Designing an antibody Fv against MKP1

How does an antibody hold a surface made largely of charged and polar groups? Such groups are already well served by water, so a binder must repay the cost of displacing it. That is the problem at this site on the Arabidopsis thaliana protein-tyrosine-phosphatase MKP1, a patch of helices, strands and loops. Every structure and outcome here is computed, and none is measured.

Target sequence: ECSKVADHIYVGGDAVAKDKSILKNNGITHILNCVGFICPEYFKSDFCYRSLWLQDSPSEDITSILYDVFDYFEDVREQSGRIFVHCCQGVSRSTSLVIAYLMWREGQSFDDAFQYVKSARGIADPNMGFACQLLQCQKRVHA

Starting design: VH: EVQLVESGGGLVQPGRSLRLSCTASGFTFSGSFMDWVRQAPGKGLEWVAEIRNKHEYYMTWYADSVKGRFTISRDDSKSIVYLQMNSLRTEDTALYYCARLFYHEWYMDVWGKGTTVTVSS VL: DIQMTQSPSSVSASVGDRVTITCRASQDVTSYLNWYQQKPGKAPKLLIYYASNLQSGVPSRFSGSGSGTDFTLTISSLQPEDFASYFCQQGWSAPLTFGGGTKVEME

The two are predicted to dock like this:
């Protein structure tokens, strides 16, 4: 499933990442692959790719990369593009990055951003480490 | 006005090299993908090469017919895209267009007037 | 590579005629099909993108239709300035490829 979770941001798993027709029919121009060590850039010549190497582990540090991710989401927005953000299942890693972005861009609390993403993608479920990290960085992201 | 102006074409012998230039104006060049398309006399259009923007690490793609012989590059500070053509063959004879590519639907919305390359003995 | 086949290769027509040009892709390109006009001695000009969207500044007598593998460009009432060559181009998969062109000429 390819879920629209913000104006220019779509989320899904590897099954969608492999399906050029679904991606193109949603107007996707950019792909953020959160699991570069597992999933290749399936259509490198047909989309703009960026890859990250995130594990779905409570000990994975996502806060260190957040501002680079935010800059990329903003670059896509400025180009009027649409970005597809994926991991294996589209549950924890990809949704956590989008939640963080909404906290930063819209000034939402973690809880509000999470509920917003979950209303668009019901399986969204950041692991406890990611949730804790986003709660802990809420003040800095809002500054 | 949005404009693309090609230069550098000419008459050369097979095996020689030429460098084409395309100067852009009237739009944000650094954010655009840029393509070269050629048209042999009396023939249709053939896509030749593409270079992406800085965010895409200036990645390049080439038609099989020119791969290994042609190199596309750009200088964002000068708003110029280049096509370095080495080991030219008679079948490379064509009018070479520079075009701005819109990568959402992959169409070319701005074209230059072209520069002619003639490869003959 | 996706091969694009245009037909006819040329058509003779008079001002006021309805002209239809077809384009066939060797594989499904969904709606990623674009049309260009090229007048003698001039660069191509984008007419239609994404199968049916009219580019800004293009007269409404031009229209595009189709999806998948079969596409049509229609000029509803040919004008003197429409005598030109027309090319389709698929934007689905690299390398980008063009049809062989259709020359619309005065009868």
């Amino acid at each position: 499933e390819c879920s629209k979770v913000a104006d220019h941001i779509y989320v899904g798993g590897d099954a969608v990442a492999k399906d050029k027709s679904i991606l193109k029919n949603n107007g996707i121009t950019h792909i953020l692959n959160c699991v570069g060590f597992i999933c290749p850039e399936y259509f490198k010549s047909d989309f703009c790719y960026r890859s990250l190497w995130l594990q779905d582990s409570p000990s994975e540090d996502i806060t260190s990369i957040l501002y680079d991710v935010f800059d990329y989401f903003e670059d896509v927005r400025e180009q009027s593009g649409r970005i597809f953000v994926h991991c294996c299942q589209g549950v924890s890693r990809s949704t956590s990055l989008v939640i963080a972005y909404l906290m930063w861009r819209e000034g939402q609390s973690f809880d509000d951003a999470f509920q917003y993403v979950k209303s668009a993608r019901g399986i969204a479920d950041p692991n406890m480490g990611f949730a804790c990290q986003l709660l802990q960085c809420q003040k800095r992201v809002h500054a | 006005e949005v404009q693309l102006v090609e230069s550098g074409g000419g008459l050369v012998q097979p095996g020689r090299s030429l460098r084409l230039s395309c100067t852009a104006s009237g739009f944000t060049f650094s954010g655009s993908f840029m393509d070269w398309v050629r048209q042999a006399p009396g023939k249709g259009l053939e896509w030749v090469a593409e270079i992406r923007n800085k965010h895409e690490y200036y990645m390049t793609w080439y038609a099989d017919s020119v791969k290994g012989r042609f190199t596309i590059s750009r200088d964002d500070s000068k708003s110029i895209v280049y096509l370095q053509m080495n080991s030219l063959r008679t079948e490379d004879t064509a009018l070479y267009y520079c075009a701005r590519l819109f990568y959402h639907e992959w169409y070319m919305d701005v074209w230059g007037k072209g520069t002619t390359v003639t490869v003959s003995s | 590579d996706i091969q694009m086949t245009q037909s006819p290769s040329s058509v003779s027509a008079s001002v006021g005629d309805r002209v239809t040009i077809t384009c066939r892709a060797s594989q499904d390109v969904t709606s990623y099909l674009n049309w260009y006009q090229q007048k003698p001695g001039k660069a191509p000009k984008l007419l239609i993108y994404y199968a049916s969207n009219l580019q800004s500044g293009v007269p409404s007598r031009f229209s595009g239709s189709g999806s998948g593998t079969d596409f049509t460009l229609t000029i509803s009432s040919l004008q003197p300035e429409d005598f030109a060559s027309y090319f389709c181009q698929q934007g689905w998969s690299a390398p980008l490829t063009f049809g062989g062109g259709t020359k619309v000429e005065m009868e």

Binder residues are marked HC for the heavy chain or LC for the light chain, and unmarked residues belong to MKP1. Numbering runs sequentially along each chain. The starting design serves as the current lead until a variant outranks it.

What happens with E to M at HC position 56, in CDR-H2? Prediction: the swap weakens binding. The glutamate rests against C48, on a target strand, while the methionine variant has no reliable pose. That contact alone does not explain the preference. The glutamate stays.

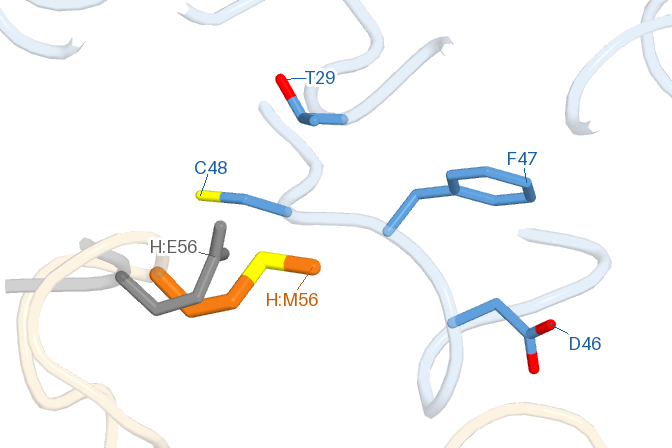
The HC E56 to M swap is shown near target T29, D46, F47 and C48, with the old binder laid onto the new pose, the old side chain gray, the new one orange and target residues blue. The close-ups each come from a single predicted structure, whose polar contacts are dashed; the text follows the consensus of the predictions, so the two can differ.

What about R to Y at HC position 52, in the same loop? Prediction: this variant binds worse. Arginine hydrogen-bonds to the backbone of K44, S45 and F47, and with tyrosine the placement of the binder becomes uncertain. A single hydroxyl probably cannot replace arginine's spread of hydrogen-bond donors. The current lead stands.

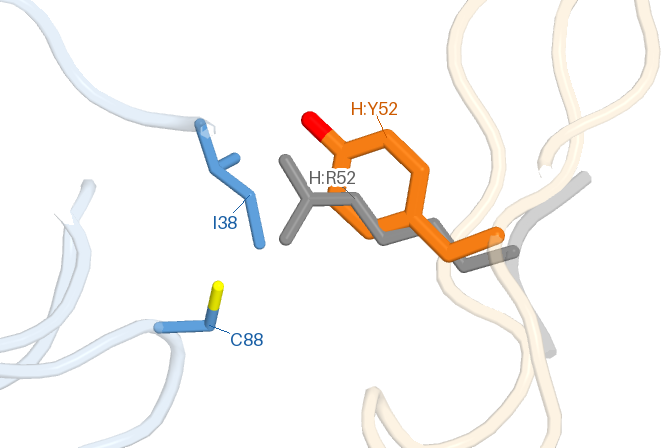
HC R52 to Y is shown with target I38 and C88, the old binder overlaid on the new pose.

How does H to R at HC position 55, also in CDR-H2, fare? Prediction: binding strengthens greatly. Histidine lies against the helix residue D75 and hydrogen-bonds to it. Arginine forms a salt bridge there and keeps the bond from its own backbone to R50, while LC S93 gains a hydrogen bond to K20. A longer, dependably positive side chain likely suits the aspartate better. This variant becomes the current lead.

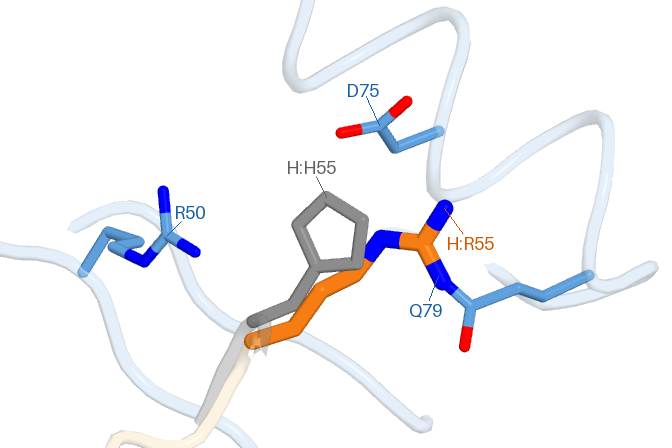
HC H55 to R is shown with target R50, D75 and Q79.

What follows from W to E at LC position 92, in CDR-L3? Prediction: the design binds far worse. Tryptophan lies across K20, S21 and K24 on a target helix, and the glutamate variant finds no convincing pose. An acid might seem a natural partner for lysines, but their long hydrocarbon stems may favor a broad ring. The swap is dropped.

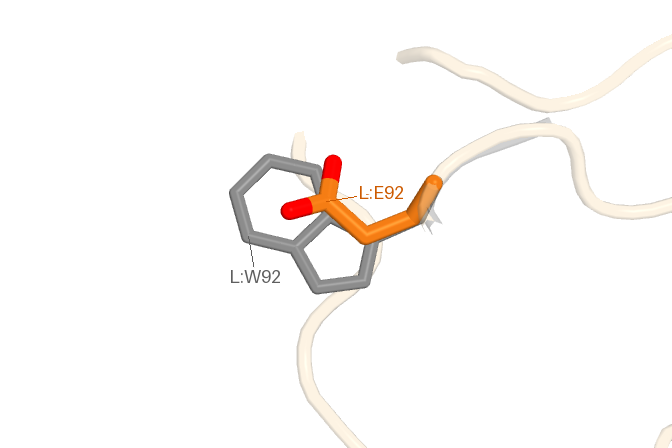
LC W92 to E is shown with the old binder overlaid on the new pose.

And A to I at LC position 94, further along that loop? Prediction: binding is about the same. Alanine's backbone hydrogen bond to D46 gives way to isoleucine's contact with S45. Elsewhere, HC E56 gains a salt bridge to R50 and LC S93 loses its bond to K20. These trades may cancel, and the current lead keeps alanine.

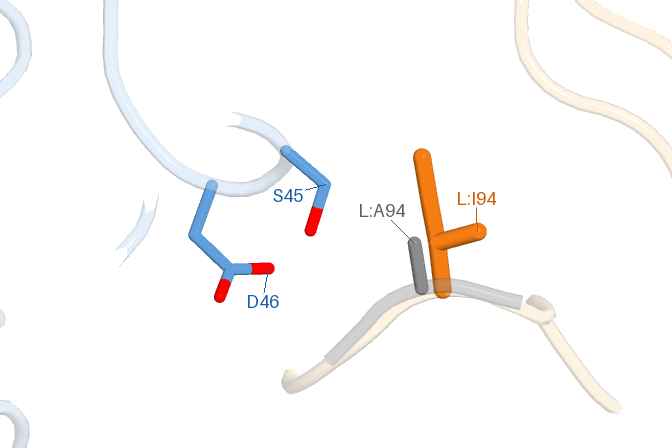
LC A94 to I is shown with target S45 and D46.

What does A to T at LC position 94 do? Prediction: it strengthens binding. Threonine preserves the backbone bond to D46 and also sits against S45. Combining a hydrogen bond with close packing seems to suit this polar loop, where alanine and isoleucine each offer only one of the two. Threonine is carried forward.

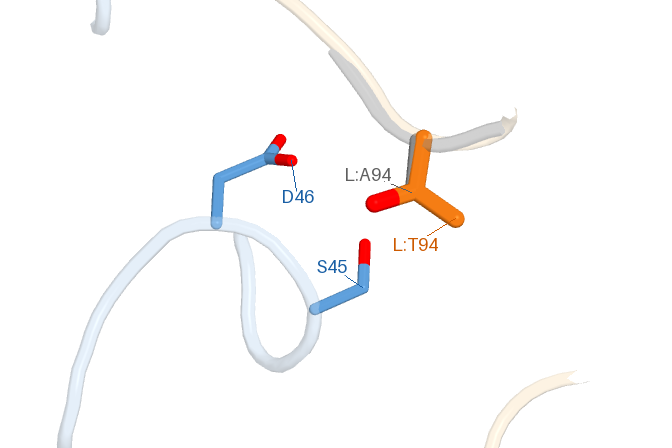
LC A94 to T is shown with target S45 and D46.

How about H to W at HC position 104, in CDR-H3? Prediction: binding weakens sharply. Histidine nestles against the loop residues T29 and S80, whereas the tryptophan variant cannot be placed with confidence. The larger double ring may not fit that space. Histidine stays.

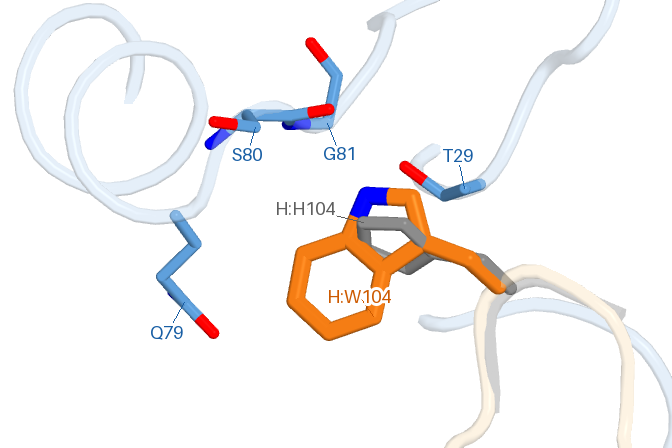
HC H104 to W is shown with target T29, Q79, S80 and G81.

What comes of T to K at LC position 94? Prediction: binding is essentially unchanged. Lysine still touches S45 and trades the bond to D46 for one to the S45 backbone, so it too combines packing with a hydrogen bond. Meanwhile LC Y32 and LC S93 lose hydrogen bonds to the K24 backbone and to K20, respectively. The current lead retains threonine.

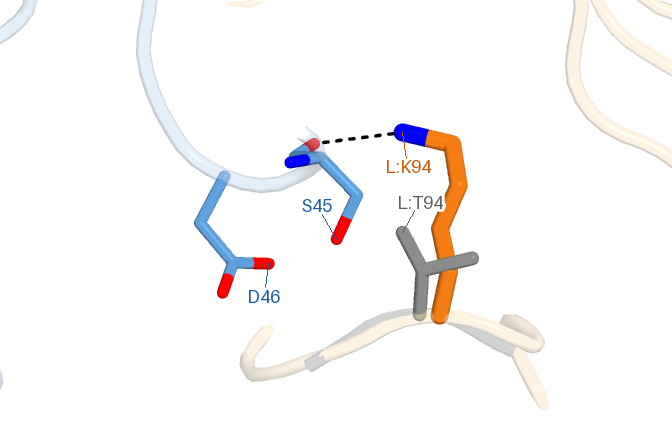
LC T94 to K is shown with target S45 and D46.

What does R to Y at HC position 52 do in this round, with HC R55 and LC T94 in place? Prediction: the variant binds far worse. Arginine still holds the backbone of K44, S45 and F47, and tyrosine again leaves the pose unsettled. The gains elsewhere apparently cannot stand in for those bonds, and arginine remains.

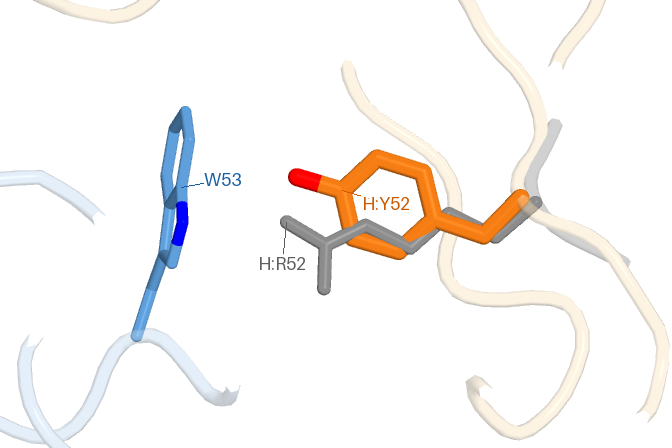
HC R52 to Y is shown with target W53, the old binder overlaid on the new pose.

Where does W to Y at LC position 92 take us? Prediction: the design binds better. Tyrosine covers the same K20, S21 and K24, and a hydrogen bond to the S21 backbone replaces the one from tryptophan's backbone to K20. LC T30 now meets S21 and N25, and HC R55 reaches Q79. In exchange, HC Y57 leaves R50 and LC Y32 loses its bond to the K24 backbone. A smaller ring with a polar tip may let the light chain settle more comfortably on the helix. This becomes the current lead.

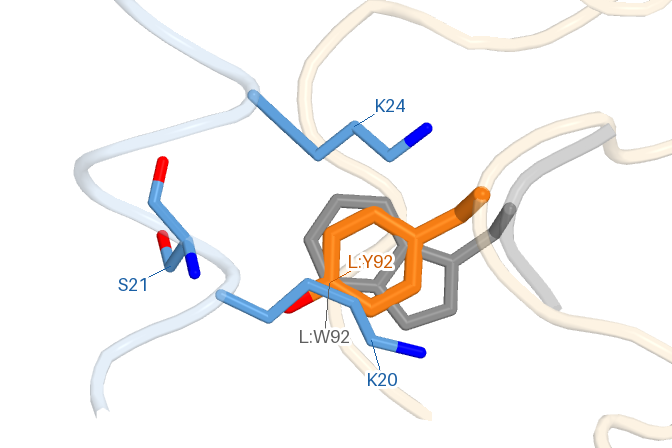
LC W92 to Y is shown with target K20, S21 and K24.

What is the effect of M to W at HC position 59, in CDR-H2? Prediction: binding stays about level. Either side chain leans on K44. HC W106 gains a hydrogen bond to the D46 backbone, but HC R55 loses touch with Q79 and comes near the similarly charged R50. The extra bulk seems to bring no net benefit, and methionine is kept.

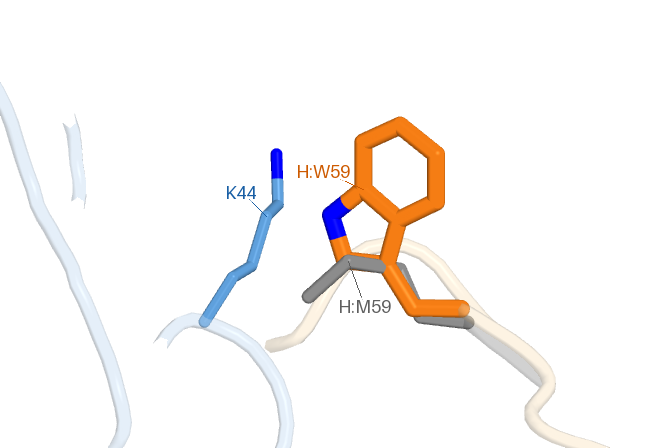
HC M59 to W is shown with target K44.

What if the swap is Y to Q at LC position 92? Prediction: it greatly weakens binding. Tyrosine spans K20, S21 and K24 and bonds to the S21 backbone, while glutamine yields no trustworthy pose. Since neutral glutamine and charged glutamate both fare badly, the missing ring is a likelier cause than charge. Tyrosine stays.

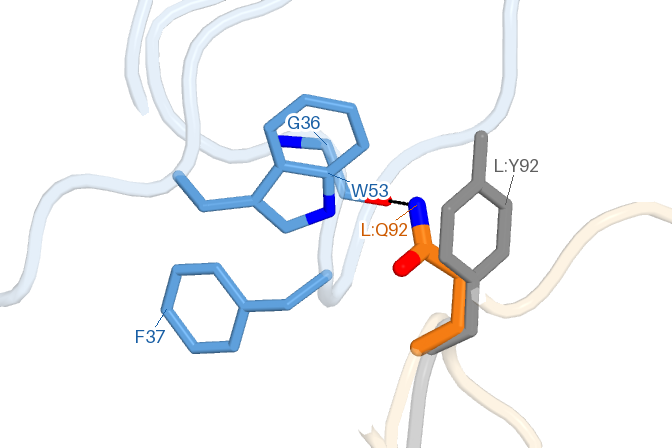
LC Y92 to Q is shown with target G36, F37 and W53, the old binder overlaid on the new pose.

How does Y to T at LC position 32, in CDR-L1, play out? Prediction: this variant binds worse. Tyrosine presses against K24, which threonine only grazes, probably because it is too short. LC Y92 also slips off S21, and HC R55 loses its salt bridge to D75. HC F33 gains contact with C48, and new hydrogen bonds join LC Y50 to K24 and LC Y92 to K20, but these apparently do not compensate. The current lead stands.

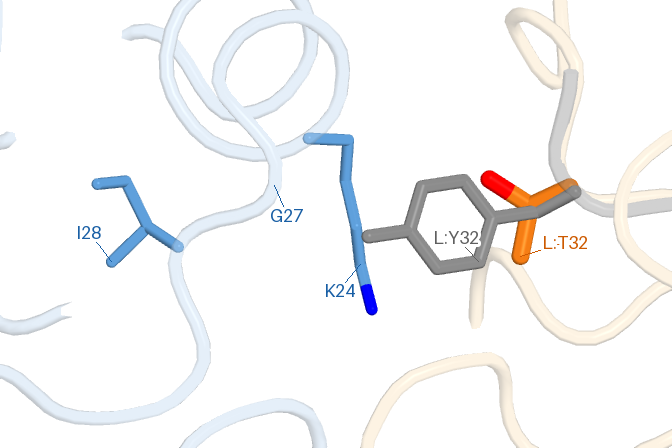
LC Y32 to T is shown with target K24, G27 and I28.

And R to H at HC position 52? Prediction: binding is much weaker. Arginine's bonds to the backbone of K44, S45 and F47 give way to an uncertain pose. Histidine can donate a hydrogen bond, but like tyrosine it probably cannot span several backbone carbonyls at once. Arginine is retained.

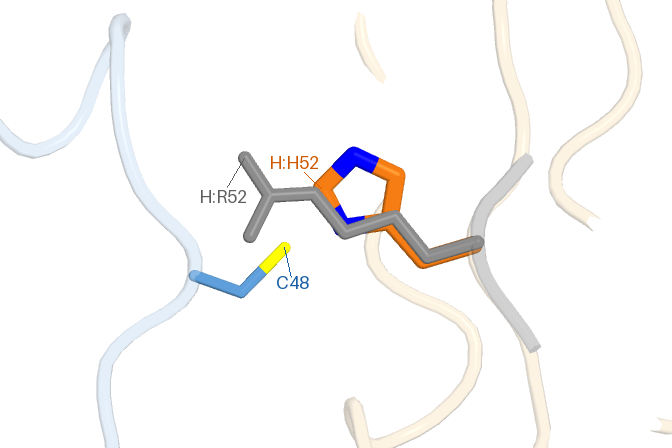
HC R52 to H is shown with target C48, the old binder overlaid on the new pose.

The best design overall carries H to R at HC position 55, A to T at LC position 94 and W to Y at LC position 92. It is predicted to bind far better than the start, and its interface is modelled with confidence.

Final design: VH: EVQLVESGGGLVQPGRSLRLSCTASGFTFSGSFMDWVRQAPGKGLEWVAEIRNKREYYMTWYADSVKGRFTISRDDSKSIVYLQMNSLRTEDTALYYCARLFYHEWYMDVWGKGTTVTVSS VL: DIQMTQSPSSVSASVGDRVTITCRASQDVTSYLNWYQQKPGKAPKLLIYYASNLQSGVPSRFSGSGSGTDFTLTISSLQPEDFASYFCQQGYSTPLTFGGGTKVEME

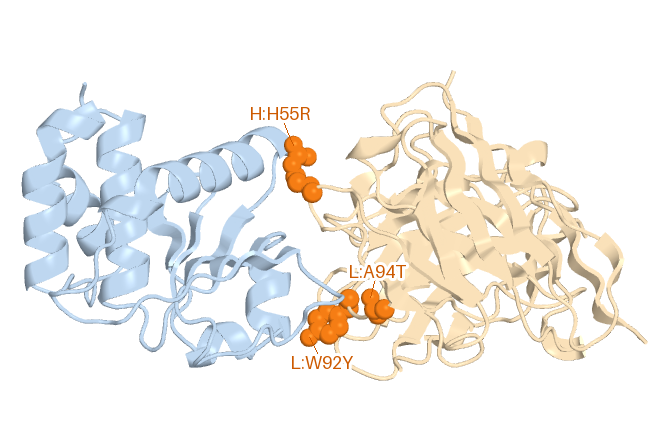
The whole final complex is shown with the target pale blue, the binder pale orange and the side chains that differ from the start as orange spheres.

So what does MKP1 want from a binder? On the heavy chain, the predictions favor arginine at position 52, for the backbone of K44, S45 and F47, and arginine at position 55, for the charge on D75. They prefer glutamate to methionine at HC position 56 and a compact histidine at HC position 104. HC W61, HC Y103 and HC W106 add aromatic contacts, though no round tests them.

On the light chain, the predictions favor rings against the helix bearing K20, S21 and K24, with tyrosine the best of those tried at positions 32 and 92. LC position 94 does best with a residue that both touches and hydrogen-bonds to the loop at S45 and D46, as threonine and lysine do. Extra bulk at HC position 59 is tolerated without gain. The swaps to avoid, by these predictions, put a ring in place of HC R52, enlarge HC H104, or take the ring away from LC position 32 or 92.